# Eighty-five residues against a glyoxalase: reading an interface side chain by side chain

A proline sits in a loop of a glyoxalase from Streptomyces alboflavus, offering its nonpolar ring to a binder. Nearby lie a pair of strand phenylalanines and a scattering of charged side chains. Our minibinder is built against this patch. Every structure and outcome here is a computational prediction, not a measurement.

Target sequence: MSILKTYARLYADSVEQSLPLLQQLTGSDEPDFRFTDGEVQLVGIGDFLLFAGPPEERAKHMHGSATVVVADLDDLTETLLAAGAVITEAATPAPTGRYLYARHAGGPEVEYVEWTPELVRRVVPR

Starting binder: SKELDREEIIRLAQEILEKGKPAKGGRELYKLVEENDVSVEEIVEELHKIDPKRDPEYAKRQLSQVLEFYKYFEEKEERKKKKKQ

Co-folded model of the target and the binder:
């Protein structure tokens, strides 16, 4: 159970409007990844995960307080359940690997992601 | 061969759509799809023949996301190569 990276989640109207400032703030020329889910673009840059699209569509992603990349979702799940958390969305494939959502005891809901080995190699420093 | 490539495309697509597993093989799927000029719609049709209970809209959405994701990786790599030339 190792946390590899934590994202601050941002919600915006468009990538075009938001990305230049994020590039400045993070010092990153290009996102680590980007892809589209319906009308929402997901963009990883620095420690930000940007969800950009129409308000009603991006709102579907706003229930998660954070996105936390871990080495092993099965180990993480064992830890979460032992601590009294509830899996609210079971492990599901995504281009980055697989993700789940869990609600911690006390109320926060968090997205946990296990990345593919390739994405880990590209993004996580040695 | 093209027939073996198409069989591998279908195999990789099935693995990617399996719930609870990491989305492995997406980059290889992207490369084969580009080399063989196969559409997502063609892949989804073949998957439906194999498993008629599979939701074709879910399959289309997931495969399209994976292909878009790896297209970005490949384009980024090509920009790097052009800077070195």
């Amino acid at each position: 159970m190792s946390i590899l990276k934590t994202y601050a989640r941002l919600y915006a109207d468009s990538v075009e409007q938001s990305l230049p400032l994020l590039q400045q703030l993070t010092g990153s020329d290009e996102p680590d990844f980007r892809f589209t889910d319906g009308e929402v673009q997901l963009v990883g840059i620095g420690d930000f995960l940007l969800f950009a699209g129409p308000p009603e569509e991006r709102a579907k992603h706003m229930h998660g307080s954070a996105t936390v990349v871990v080495a092993d979702l099965d180990d993480l799940t064992e830890t979460l359940l032992a601590a009294g958390a509830v899996i609210t969305e079971a492990a599901t494939p995504a281009p980055t690997g697989r993700y789940l959502y869990a609600r911690h005891a006390g109320g926060p809901e968090v997205e946990y992601v296990e990345w593919t080995p390739e994405l880990v190699r590209r993004v996580v420093p040695r | 061969s093209k027939e073996l490539d198409r069989e591998e495309i279908i195999r990789l697509a099935q693995e990617i759509l399996e719930k609870g597993k990491p989305a492995k093989g997406g980059r290889e799927l992207y490369k084969l799809v580009e080399e063989n000029d196969v559409s997502v719609e063609e892949i989804v049709e073949e998957l439906h023949k194999i498993d008629p209970k599979r939701d074709p809209e879910y399959a289309k959405r997931q495969l399209s996301q994976v292909l878009e994701f790896y297209k970005y990786f490949e384009e980024k790599e090509e920009r790097k190569k052009k800077k070195k030339q």

The proline is the target's P95, and the phenylalanines are its F33 and F35. The starting binder lays its fourth helix across them, while an earlier loop approaches the target's R98. Substitutions are always in the binder, and each design is compared with the parent, the best design up to that point.

## K21I

What happens when the loop lysine K21 becomes isoleucine?

Result: The substitution is predicted to be harmful. K21 only grazes the target's R98 in the parent, yet the variant cannot be placed on the target with confidence. Such a faint contact does not explain the loss, and the parent stays.

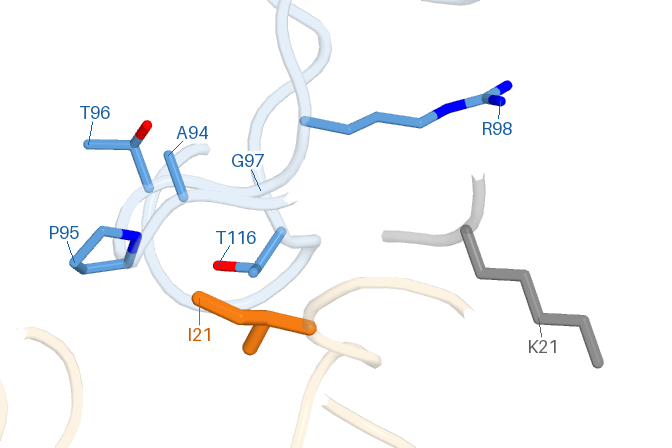
K21I laid onto the parent's pose near the target's G97, R98 and T116, with the old side chain gray, the new one orange and target residues blue. Throughout, dashed lines are the polar contacts of just the one model drawn; the discussion ignores those that don't recur across predictions.

## F69T

How does threonine fare in place of F69, on helix 4?

Result: The modelled interface deteriorates sharply. The binder's F69 lies against the target's F33, F35, P95, T96 and L119, and with threonine no reliable pose emerges. A short, partly polar side chain probably cannot fill this largely hydrophobic space.

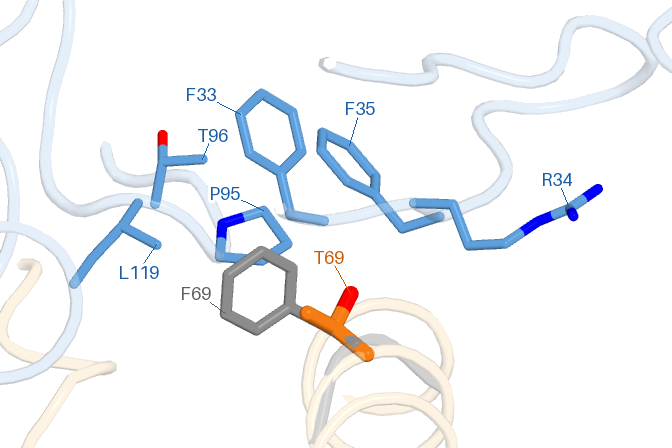
F69T laid onto the parent's pose among the target's F33, F35, P95, T96 and L119.

## Y58D and R79K

What do Y58D and R79K, both on helix 4, do together?

Result: The pair is predicted to be harmless, with no clear gain. Y58 only brushes the target's P93, and aspartate makes no steady contact. K79 keeps the arginine's salt bridge to the target's E30, suggesting that either positive side chain can serve. Neither substitution is carried forward.

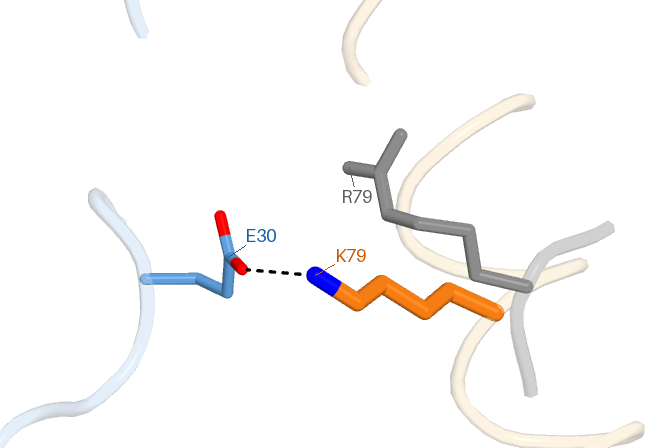
R79K beside the target's E30.

## Y72N

What follows from putting asparagine at helix position 72?

Result: This design is predicted to bind more weakly. The binder's Y72 rests against the target's P31, F33 and R34 and hydrogen-bonds to the P31 backbone. With asparagine, the pose becomes uncertain. Asparagine can also form hydrogen bonds, but it likely lacks the reach and broad surface of the ring.

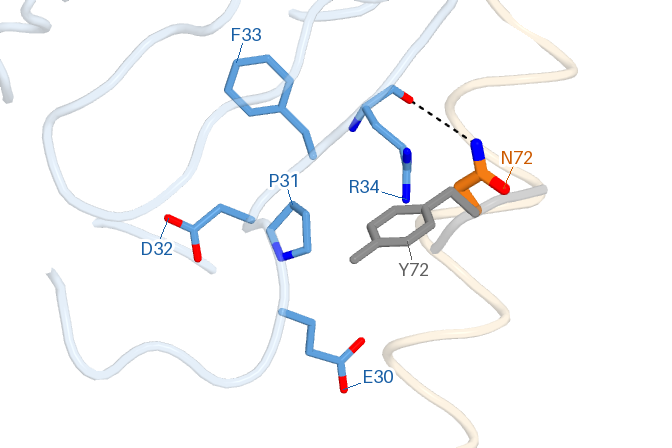
Y72N with the target's P31, F33 and R34.

## V66A

How does the design respond when V66, on helix 4, becomes alanine?

Result: V66A is predicted to be very harmful. The valine touches the target's P95, and the alanine variant finds no dependable placement. Removing two methyl groups plausibly leaves a gap beside the proline ring.

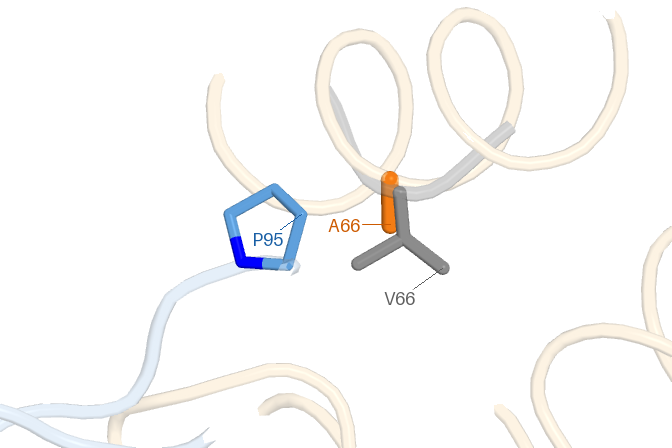
V66A laid onto the parent's pose next to the target's P95.

## Y58F

What does exchanging Y58 for phenylalanine do?

Result: The modelled interface improves greatly. Where tyrosine skimmed the target's P93, phenylalanine settles against its T92. Elsewhere, the binder's K21 gains a salt bridge to the target's D72, and the binder's Q62 hydrogen-bonds to the P93 backbone.

Without its hydroxyl, the ring may sit more comfortably against this loop. The earlier aspartate, tried alongside R79K, cost nothing apparent, so tyrosine was probably contributing little. This design becomes the parent.

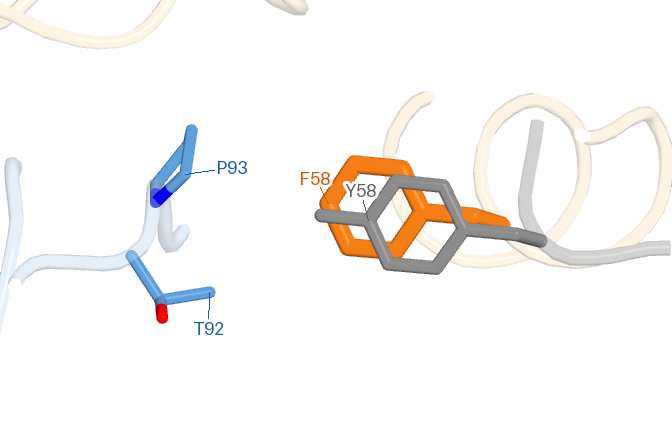
Y58F beside the target's T92 and P93.

## A23D

How does aspartate fare in place of the loop alanine A23?

Result: Predicted binding is much weaker. Alanine has only a glancing contact with the target's T116, whereas aspartate presses against T116 and P117. However, the binder's K21 loses its salt bridge to D72, its P22 leaves R98, and its F58 leaves T92. The larger, charged side chain appears to make its own contacts by displacing more useful ones.

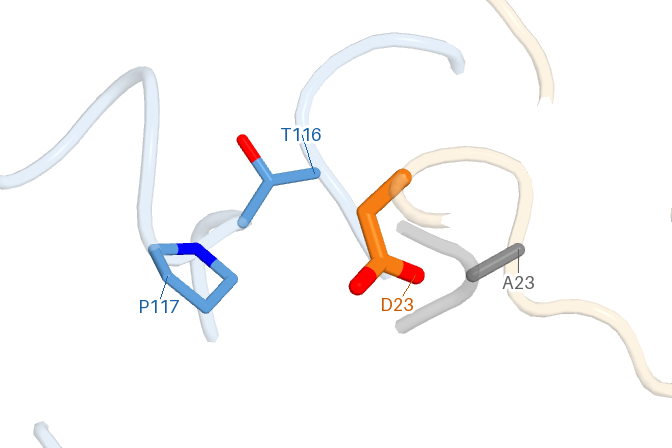
A23D with the target's T116 and P117.

## Q65Y

What happens with tyrosine instead of Q65, on helix 4?

Result: The modelled interface deteriorates badly. The binder's Q65 fits against the target's F35 and P95 while hydrogen-bonding to D37 and the backbone of T36. The tyrosine variant has no trustworthy pose. A bulky ring probably cannot reproduce glutamine's combination of a slim stem and an amide tip.

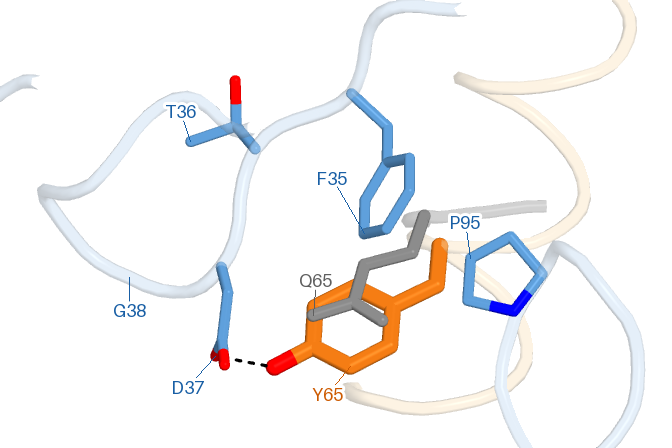
Q65Y near the target's F35, T36, D37 and P95.

## F73M

What is the effect of methionine at helix position 73?

Result: The design is predicted to bind far more weakly. The binder's F73 sits against the target's F33, L119 and R122. The variant adopts a different pose, with M73 touching the target's D74 instead. A flexible hydrophobic chain seems unable to hold the original arrangement as the flat ring does.

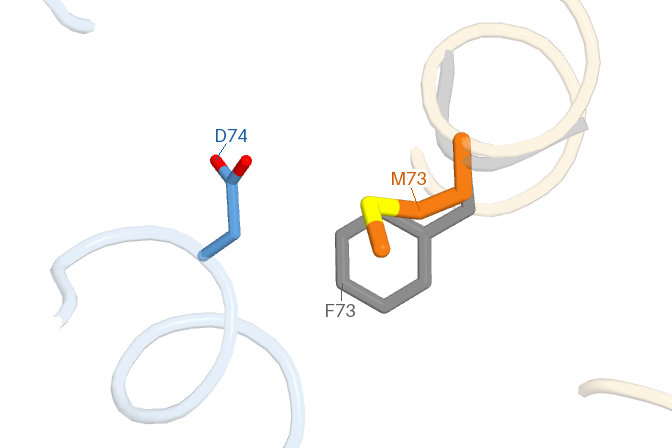
F73M near the target's D74, with the old binder laid onto the new pose.

## E77P

How does proline fare in place of E77, on helix 4?

Result: This substitution is predicted to be strongly harmful. The glutamate forms a salt bridge with the target's R122, and with proline the complex is no longer modelled with confidence. Proline removes the charge and also tends to disrupt helices, so either effect could be responsible.

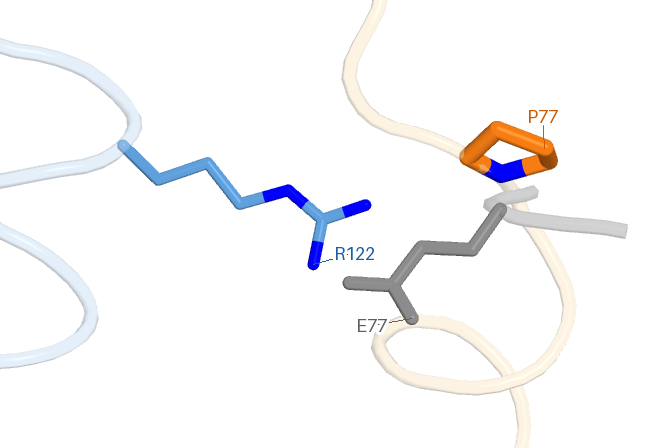
E77P beside the target's R122.

## K76D

What comes of reversing the charge at helix position 76?

Result: The modelled interface deteriorates severely. The binder's K76 lies along the target's E30 and hydrogen-bonds to the P31 backbone. Aspartate instead forms a salt bridge with the target's R122.

That switch comes with like charges close together: the binder's E77 nears the target's E118, and the binder's K80 nears R122. K21 also loses its salt bridges to the target's D72 and E114, and F58 loses T92. The new charge pair apparently cannot repay the wider disturbance.

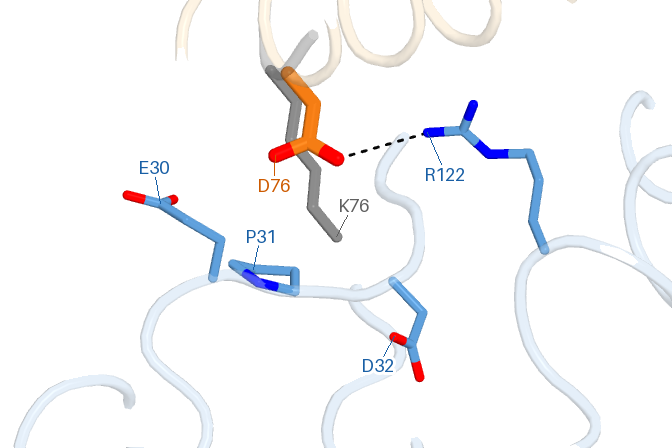
K76D with the target's E30, P31 and R122.

## Q62L

What does leucine do in place of Q62, on helix 4?

Result: Q62L is predicted to be helpful. Glutamine touches the target's P93 and hydrogen-bonds to its backbone. Leucine gives up that bond but spreads across P93, A94 and P95, a nonpolar stretch that likely suits a hydrocarbon side chain. Although the binder's K21 loses its salt bridge to the target's E114, this design becomes the parent.

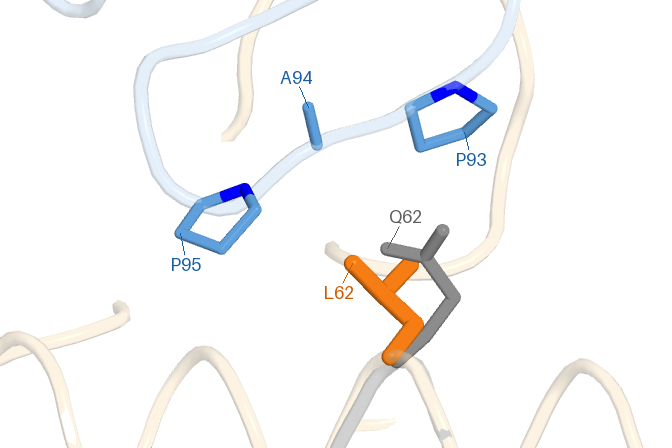
Q62L against the target's P93, A94 and P95.

## P22D

What happens when the loop proline P22 becomes aspartate?

Result: Binding is predicted to weaken. In this parent, P22 nestles among the target's G97, R98, E114, W115 and T116. Aspartate makes only faint contact with T116 and P117, and the binder's K19 loses touch with the target's P93. Proline probably supplies both a compact surface and a constrained loop shape.

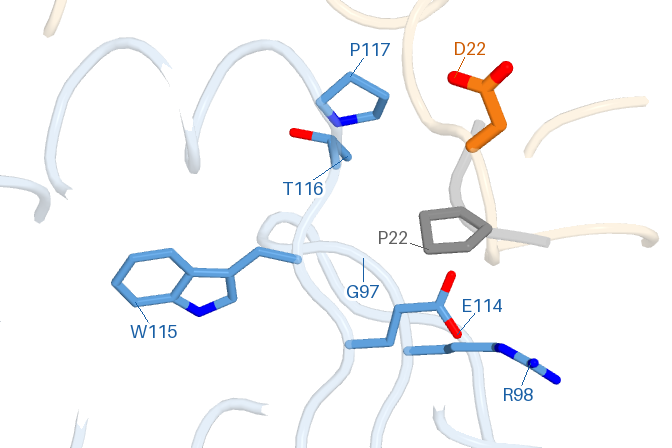
P22D near the target's G97, R98, E114, W115, T116 and P117.

## F73I

How does isoleucine fare at position 73?

Result: The modelled interface deteriorates. As with methionine, the pose changes, and the new side chain meets the target's D74 rather than F33, L119 and R122. Both replacements are hydrophobic, which suggests that the size and shape of phenylalanine's ring matter here.

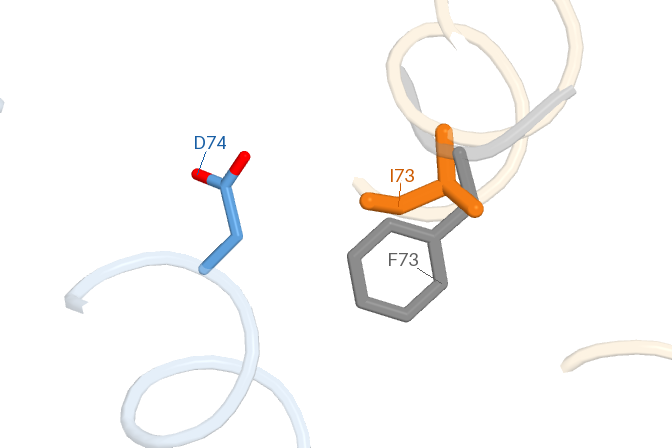
F73I near the target's D74, with the old binder laid onto the new pose.

## E68M

What is the effect of swapping E68, on helix 4, for methionine?

Result: Much weaker binding is predicted. The glutamate lies against the target's F35 and T36, hydrogen-bonding to both the side chain and backbone of T36. Methionine merely skims R34, F35 and T36, and the binder's K19 again loses P93. This strand edge seems to need a good hydrogen-bond acceptor, which methionine is not.

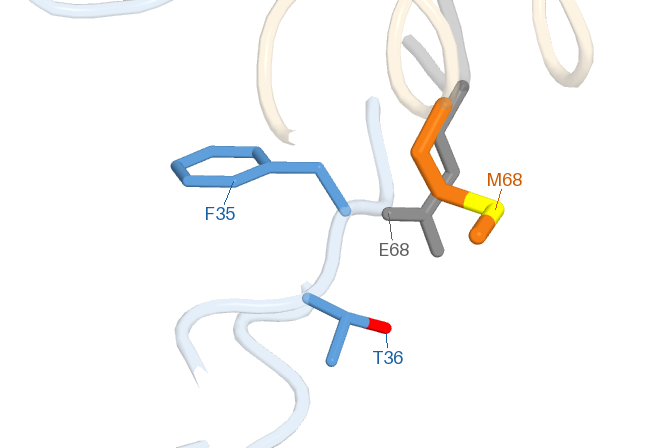
E68M beside the target's F35 and T36.

## F69L and Y72F

What do F69L and Y72F do in combination?

Result: Together they are predicted to make the design bind more tightly. L69 keeps contact with the target's F33, P95 and T96 but gives up F35 and L119. F72 retains the tyrosine's contacts with P31, F33 and R34, without the backbone hydrogen bond. Elsewhere, the binder's K21 regains its salt bridge to E114, and its Y70 meets the target's E118.

Neither substitution is tested alone, so neither can take the credit. Unlike the earlier threonine and asparagine, both preserve substantial nonpolar surface, which may be why they fit. Both pass into the new parent.

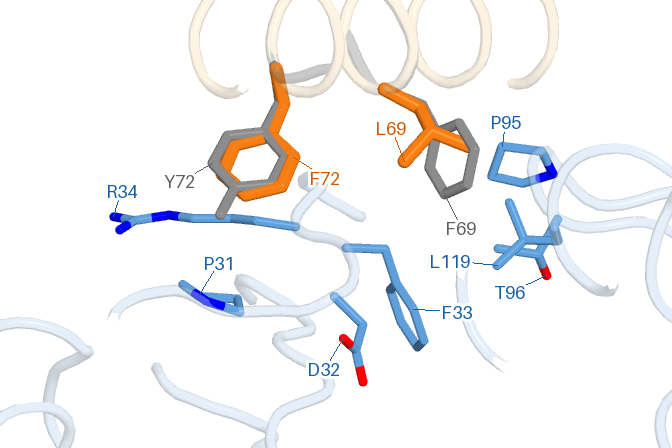
F69L and Y72F among the target's P31, F33, R34, P95, T96 and L119.

## E18Q

What happens when the loop glutamate E18 becomes glutamine?

Result: The modelled interface is essentially unchanged. Either side chain only grazes the target's P93, so the charge here seems to matter little. The parent stays.

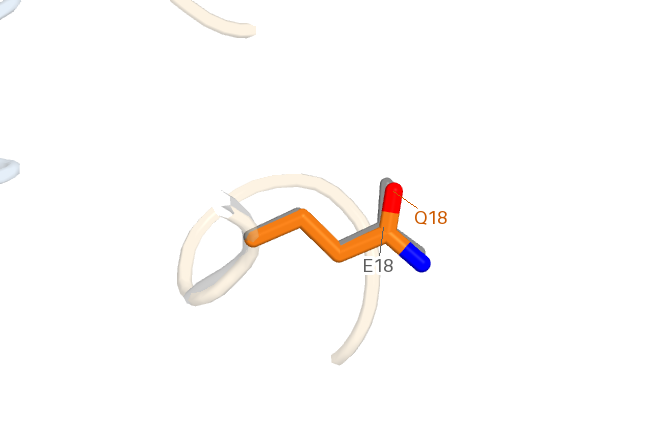
E18Q, with no target residue close enough to be drawn.

## L69Y

How does tyrosine fare in place of L69?

Result: The substitution is predicted to be harmful. Tyrosine keeps leucine's contacts with the target's F33, P95 and T96 and adds F35. The binder also gains a backbone hydrogen bond from A23 to the target's G97, a hydrogen bond from Y70 to E118, and a contact from F73 to D32.

Meanwhile, the binder's K21 moves away from the target's like-charged R98 but loses its salt bridges to D72 and E114. The larger, hydroxyl-bearing ring may shift the binder enough to outweigh the gains, though the contacts do not settle this.

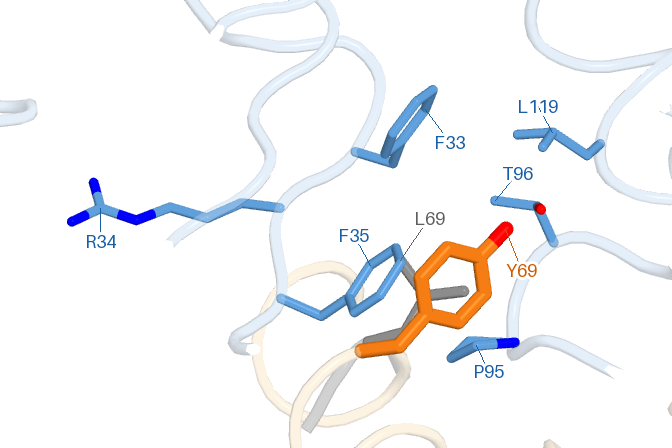
L69Y among the target's F33, F35, P95, T96 and L119.

## The best design

The best design carries Y58F, Q62L, F69L and Y72F. Its interface is modelled with confidence, and it is predicted to bind far more tightly than the starting binder.

Final binder: SKELDREEIIRLAQEILEKGKPAKGGRELYKLVEENDVSVEEIVEELHKIDPKRDPEFAKRLLSQVLELYKFFEEKEERKKKKKQ

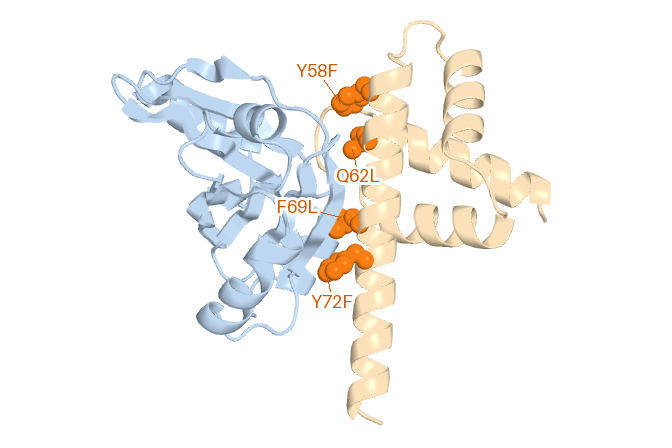
The whole final complex, with the target pale blue, the binder pale orange and the side chains that differ from the start as orange spheres.

## What this target wants

The predictions favor a nonpolar face on helix 4. The binder's F58, L62 and V66 cover the target's loop from T92 to P95, while its L69, F72 and F73 gather around the target's F33. Position 69 accepts leucine or phenylalanine, and the preferred residues at 72 and 73 are aromatic.

Beside that face, the models favor keeping the binder's polar contacts: Q65 and E68 at the target's T36 and D37, K76 at the P31 backbone, and E77 opposite R122. Either arginine or lysine at 79 can pair with the target's E30. In the binder's loop, the preference is for lysine at 21, near the target's D72 and E114, followed by a compact proline and alanine.

The predictions argue against shrinking position 66, short polar residues at 69 or 72, tyrosine at 65 or 69, and methionine or isoleucine at 73. They also disfavor isoleucine at 21, aspartate at 22, 23 or 76, methionine at 68 and proline at 77. Above all, they favor side chains that fit without dislodging the rest of the interface, since a new contact can come at the expense of better ones elsewhere.